# Mutating a minibinder against a Bacteroides DUF3836 protein

The target is a DUF3836 domain-containing protein from Bacteroides.

Target sequence: MKKVIILFTVLMTSMLAFAQQKEQARFHVTYAIYNGEDITEWAIKSKLFTVFYTVNEELYMANYSETNETQSWGVIWELKNESIPETASNYKTDIFYFNWNYLNSYDSKKGTCKVQFKSI

Starting binder sequence: QKRKFILEFTSNLGKKLKKLDESDDEEKKKKKKKLYLKELPSIFGMKSDDGDDSNEKIFEKANKEYKKLPEKEKKEQNKYFLKFLKENQ

In silico complex, binder last:
Amino acid sequence: MKKVIILFTVLMTSMLAFAQQKEQARFHVTYAIYNGEDITEWAIKSKLFTVFYTVNEELYMANYSETNETQSWGVIWELKNESIPETASNYKTDIFYFNWNYLNSYDSKKGTCKVQFKSI
Amino acid sequence: QKRKFILEFTSNLGKKLKKLDESDDEEKKKKKKKLYLKELPSIFGMKSDDGDDSNEKIFEKANKEYKKLPEKEKKEQNKYFLKFLKENQ
Repeated sequence: MKKVIILFTVLMTSMLAFAQQKEQARFHVTYAIYNGEDITEWAIKSKLFTVFYTVNEELYMANYSETNETQSWGVIWELKNESIPETASNYKTDIFYFNWNYLNSYDSKKGTCKVQFKSI
Repeated sequence: QKRKFILEFTSNLGKKLKKLDESDDEEKKKKKKKLYLKELPSIFGMKSDDGDDSNEKIFEKANKEYKKLPEKEKKEQNKYFLKFLKENQ
């Protein structure tokens, strides 16, 4: 089993109830900022991915390294967007803002952060 | 498949890290790096150093706020985001 398939399968297996889990999008992390600091080089060297998925129509995000079998995962909430319309001088941009409550599956540590997801 | 995205994380440590960044002291620069190593790997499912208990309290508060949100407004925003992702993946 490839790591991506194993991650999705492990989540479904760990939820023995009637949960409907569906992967919606998956991204290599190729540009990342943490508390104002550019962490892109670290993210690329660590082969990081972000996956957006749903469980019973609720939106979730998972972050993981391709080289590990562990992830941090949790709910997305208070999702908002800002769309700056195209003008003669500027292209349209979309910025999504949300809160993320996560559990680290490696050591069961919990956390929360605000996330911005911006198209370039 | 050519779309590029910026992923930015902001946590409660941000204010502490900014305070440390305002100093030219080499010891404070090392403290800043150690704080990164406590939280940043955990955001991505890696081993983290022992954390501050405040993260657990913040997590529990956020979960209460999450469960209070209106379901209908959440569904509409989620649909828009998912459509955006599919169109730009």

All structures and binding changes described here are computational predictions, not experimental observations.

## E39->D

Binder E39, in helix 2, lies against target Y34 and hydrogen-bonds to it. With E39->D, predicted binding worsens sharply, and the starting design remains the running best. D39 holds no steady contact with the target, and binder Y36 and L40 also lose Y34. The charge is unchanged, so the likely problem is reach: aspartate is a methylene shorter.

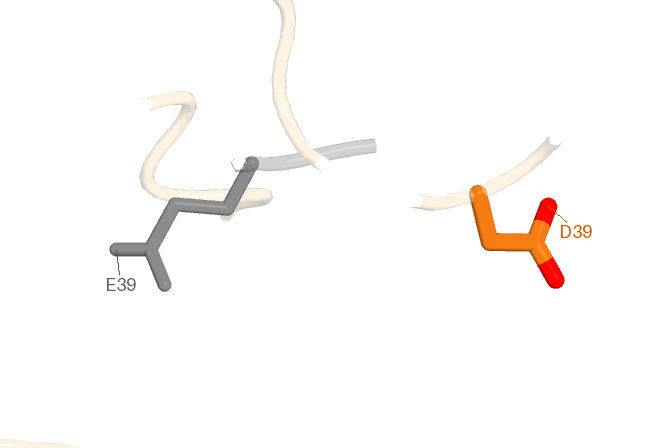
E39->D, with the old binder overlaid on the new pose, the old side chain gray and the new one orange; target residues, blue in the close-ups, are too distant to appear here. Dashes in these pictures mark polar contacts in a single prediction; the text counts only contacts that most of the models share.

## A62->G

Binder A62, in helix 3, only grazes target W77, N101 and T112. Variant A62->G is modelled as equivalent to the running best and is not kept. Glycine still brushes W77 and N101, suggesting that the methyl group contributes little.

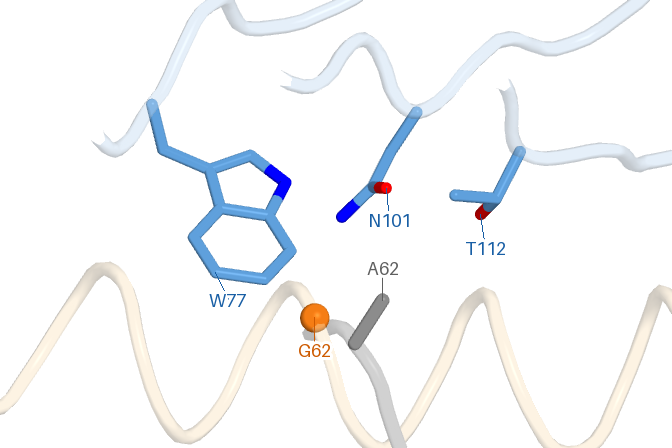
A62->G beside target W77, N101 and T112.

## Q77->E

Binder Q77, in helix 4, rests against target L79. The binder with Q77->E should bind more avidly than the running best, and the mutation is carried forward. E77 keeps the same contact, so local packing does not explain the gain. Elsewhere, binder R3 gains a salt bridge to target D94 and binder S48 hydrogen-bonds to target K109, either of which may contribute.

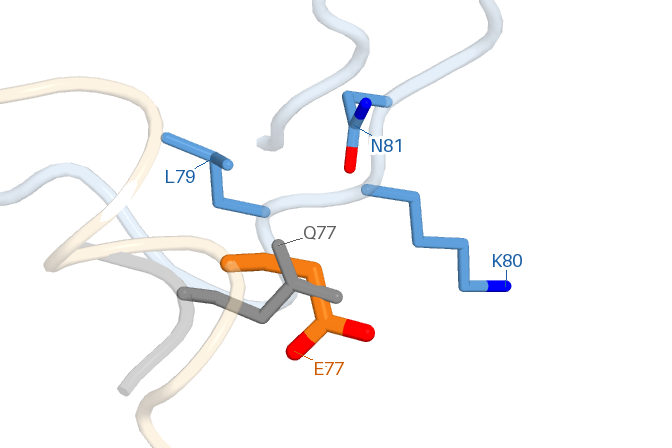
Q77->E beside target L79, K80 and N81.

## K72->Y

Binder K72, also in helix 4, has no lasting contact with the target. Given K72->Y, the variant is expected to fall short of the running best. Tyrosine finds no partner either. Some distant contacts lapse, including binder Y36 with target E37, but nothing local accounts for the loss.

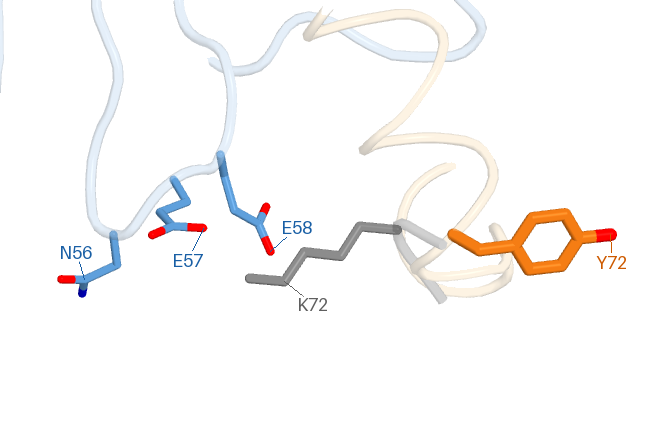
K72->Y with target N56, E57 and E58.

## L40->Q

Binder L40, in helix 2, nestles among target Y34, I39 and W42. The predicted consequence of L40->Q is a large loss of binding. Glutamine merely skims Y34, and the salt bridge from binder K32 to target E37 disappears. A polar amide is probably a poor substitute for leucine on this hydrophobic patch.

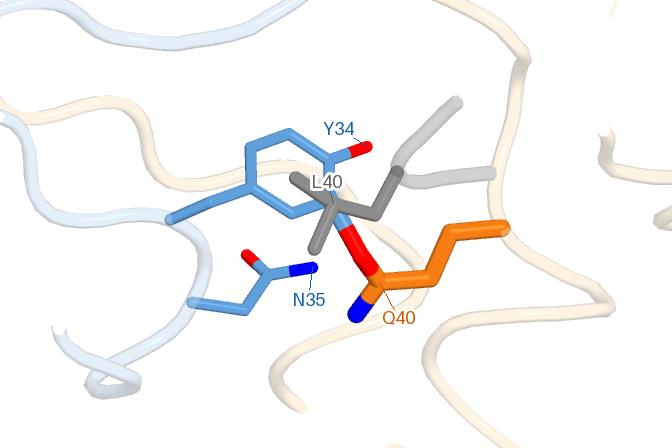
L40->Q with target Y34 and N35, the old binder overlaid on the new pose.

## I43->L

A turn further along, binder I43 contacts target Y34, W100 and Y102, while its backbone hydrogen-bonds to target N63. Variant I43->L behaves much like the running best in the prediction and is not retained. Leucine loses W100 but keeps the tyrosines and the backbone bond, which apparently suffices.

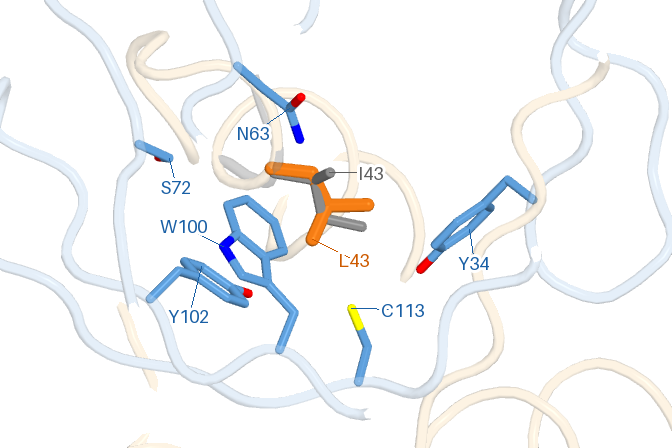
I43->L among target Y34, N63, W100 and Y102.

## M46->G

Binder M46, in the loop after helix 2, lays its side chain on target W42 and bonds through its backbone to target N104. With M46->G, the binder is predicted to hold the target less tightly than the running best. The backbone bond survives, but the W42 contact goes. Lost hydrophobic cover is a plausible cause, perhaps compounded by a more flexible loop.

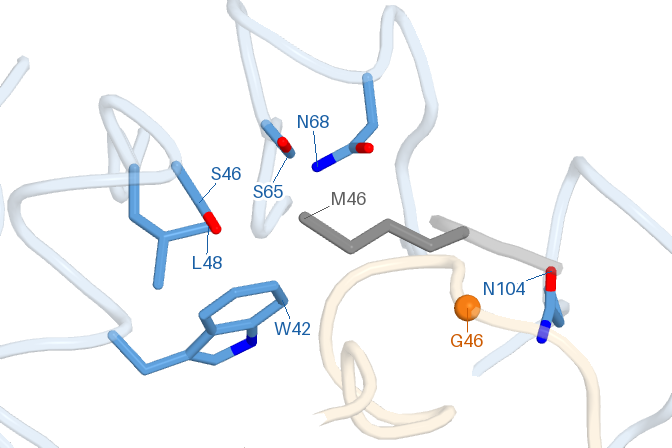
M46->G near target W42, L48 and N104.

## N78->F

Binder N78, in helix 4, touches target L59. Given N78->F, the variant is expected to equal the running best, so asparagine stays. The ring reaches target L79 as well as L59, while binder E77 loses L79 and binder N63 loses its hydrogen bond to target N101. The gains and losses may simply cancel.

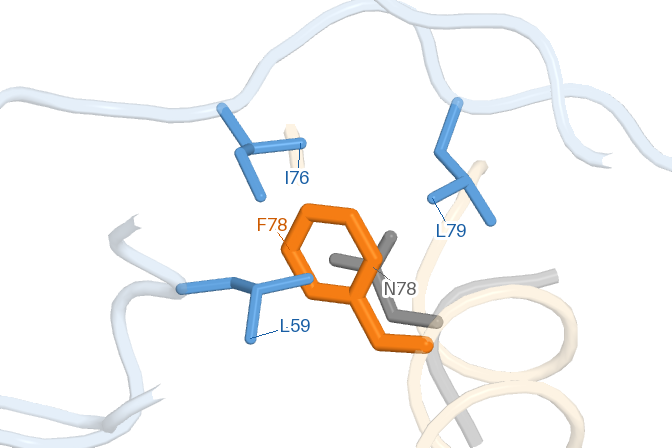
N78->F beside target L59, I76 and L79.

## Y66->H

Binder Y66, in helix 3, leans on target V75 and W77. For Y66->H, computed binding worsens. Histidine touches the same residues, but its smaller, more polar ring may cover them less well. Salt bridges from binder R3 to target D94 and from binder K32 to target E37 also drop out.

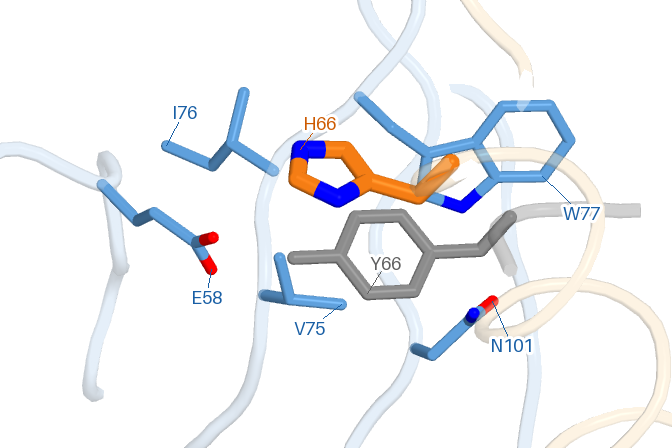
Y66->H near target E58, V75 and W77.

## R3->K

In the running best, binder R3 forms a salt bridge with target D94, hydrogen-bonds to target S119 and touches target I120. Variant R3->K is modelled as a weaker binder. Lysine loses D94 and makes only glancing contact with S119 and I120. Positive charge alone seems insufficient; arginine's broad guanidinium group is probably better at engaging neighbouring partners together.

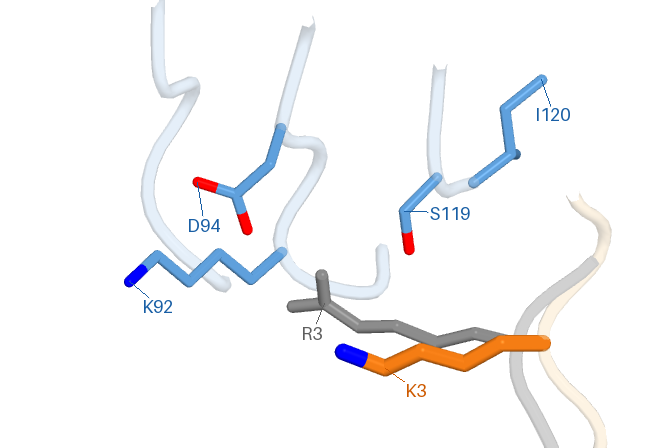
R3->K with target K92, D94, S119 and I120.

## F9->M

Binder F9 sits in the strand, pairing its backbone with target I33 and N35 and setting its ring against target W100 and V115. The binder with F9->M should bind less avidly than the running best. Methionine preserves those contacts and adds target C113, so the difference may lie in fit: a flexible chain replaces a rigid aromatic surface next to a tryptophan.

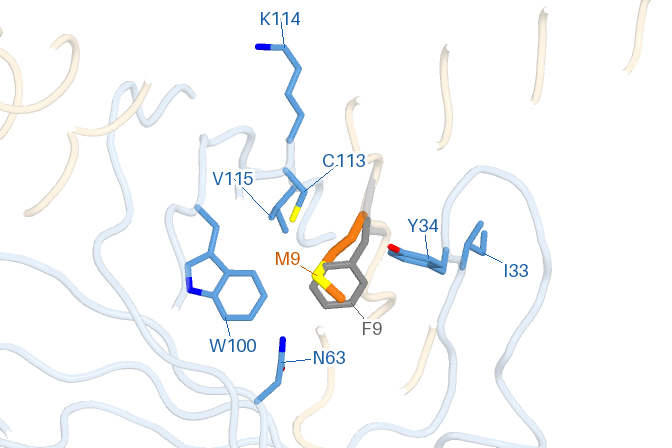
F9->M among target I33, W100, C113 and V115.

## T10->M

Binder T10 continues the strand, pairing backbone to backbone with target K114. Given T10->M, binding is expected to fall below that of the running best. Methionine keeps the pairing and adds contacts with target K114, V115 and Q116, while binder I43 loses its backbone bond to target N63. Threonine's β-branched preference for strands may be worth more than the extra contact.

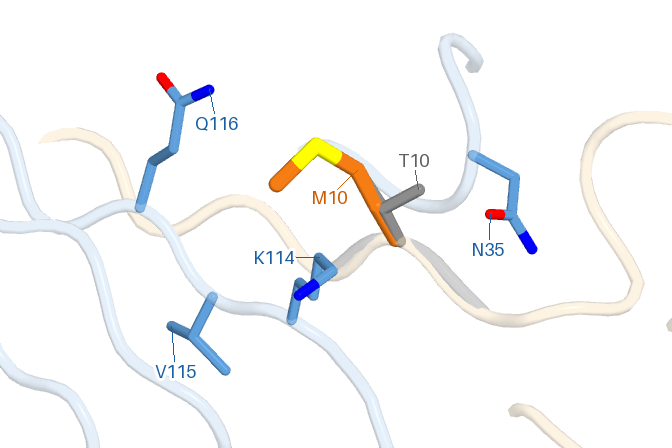
T10->M beside target N35, K114, V115 and Q116.

## Y66->D

Binder Y66, still against target V75 and W77, now becomes aspartate. Predicted binding deteriorates greatly with Y66->D. The new residue leaves both partners and only grazes target E78, a like charge. Together with the milder loss for histidine, this suggests that the patch favors a large aromatic ring.

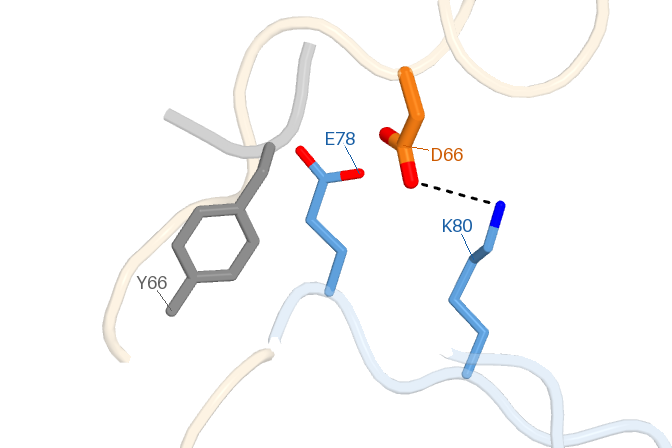
Y66->D with target E78 and K80, the old binder overlaid on the new pose.

## L40->V

Here binder L40, which spans target Y34, I39 and W42, is shortened but stays hydrophobic. Variant L40->V is modelled as a severely compromised binder. Valine reaches only I39, and binder K32 again loses target E37. Taken with the glutamine result, this implies that the position needs both length and nonpolar character.

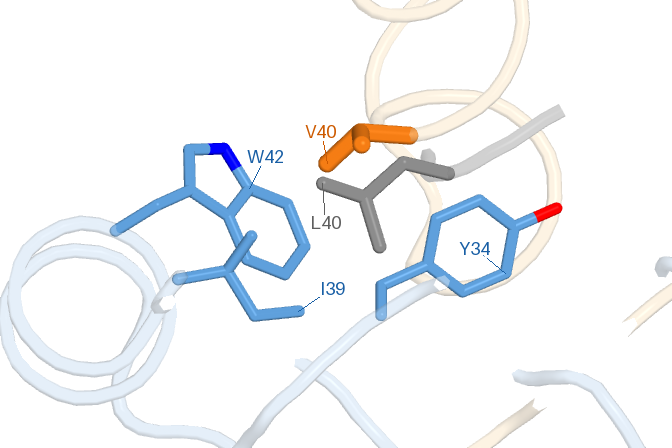
L40->V with target Y34, I39 and W42.

## Y80->D

Binder Y80, in helix 4, lies against target N81 and F96 and hydrogen-bonds to target D94. With Y80->D, the binder is predicted to bind more avidly than the running best, and this mutation is carried forward alongside Q77->E. Aspartate scarcely contacts N81 and F96, but binder K74 gains a salt bridge to target E58, binder E77 bonds to the backbone of target E78, and binder F59 reaches target T112. Removing the bulky ring may let helix 4 settle more favorably.

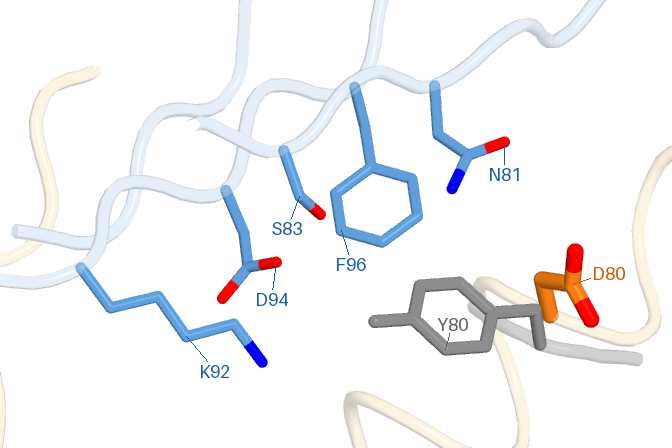
Y80->D near target N81, K92, D94 and F96.

## N78->Q

Binder N78 still touches target L59 in the new running best. Given N78->Q, the variant is expected to bind less well and is not kept. Glutamine retains L59, but binder K74, E77 and F59 lose the contacts that arrived with Y80->D. Size alone is an unlikely cause, since phenylalanine was tolerated, albeit before Y80->D; glutamine may instead disturb the new seating of the helix.

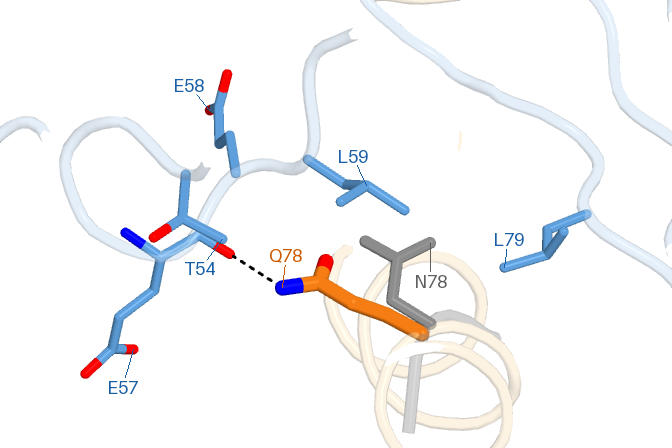
N78->Q near target E58, L59 and L79.

## The design with Q77->E + Y80->D

The overall best carries Q77->E + Y80->D. It is predicted to bind far better than the starting design, with a confidently modelled interface.

Final binder sequence: QKRKFILEFTSNLGKKLKKLDESDDEEKKKKKKKLYLKELPSIFGMKSDDGDDSNEKIFEKANKEYKKLPEKEKKEENKDFLKFLKENQ

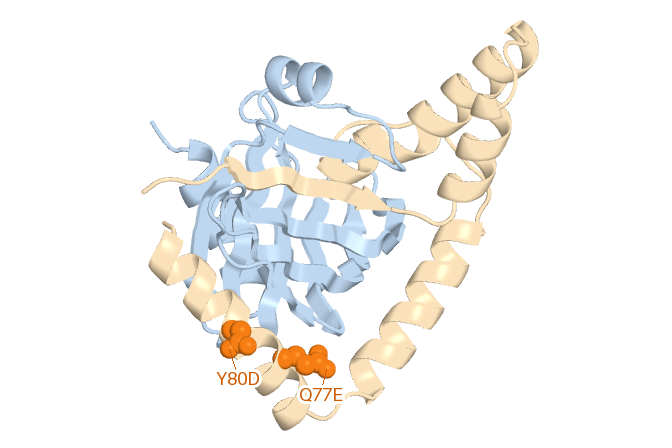
The final complex, with the target pale blue, the binder pale orange and the side chains of Q77->E + Y80->D as orange spheres.

## What this target wants from a binder

The predictions favor preserving the grip of helix 2 around target Y34, I39 and W42. That means glutamate's reach at binder position 39, leucine at 40, either isoleucine or leucine at 43, and methionine rather than glycine at 46 in the following loop. They also favor tyrosine at binder 66 against target V75 and W77, arginine at binder 3, and a paired binder strand with phenylalanine at 9 and threonine at 10. Binder F81, F84 and L85 cover a hydrophobic surface that includes target F52 and F96, though no variant tests them.

The predicted gains come from acidic residues at binder 77 and 80, apparently through adjustments elsewhere, since neither forms a salt bridge with the target. The changes most worth avoiding are shortening binder E39, making L40 smaller or polar, and replacing the ring of Y66 with a small acid. Even conservative substitutions can be costly in these models, and added contacts alone do not ensure better predicted binding.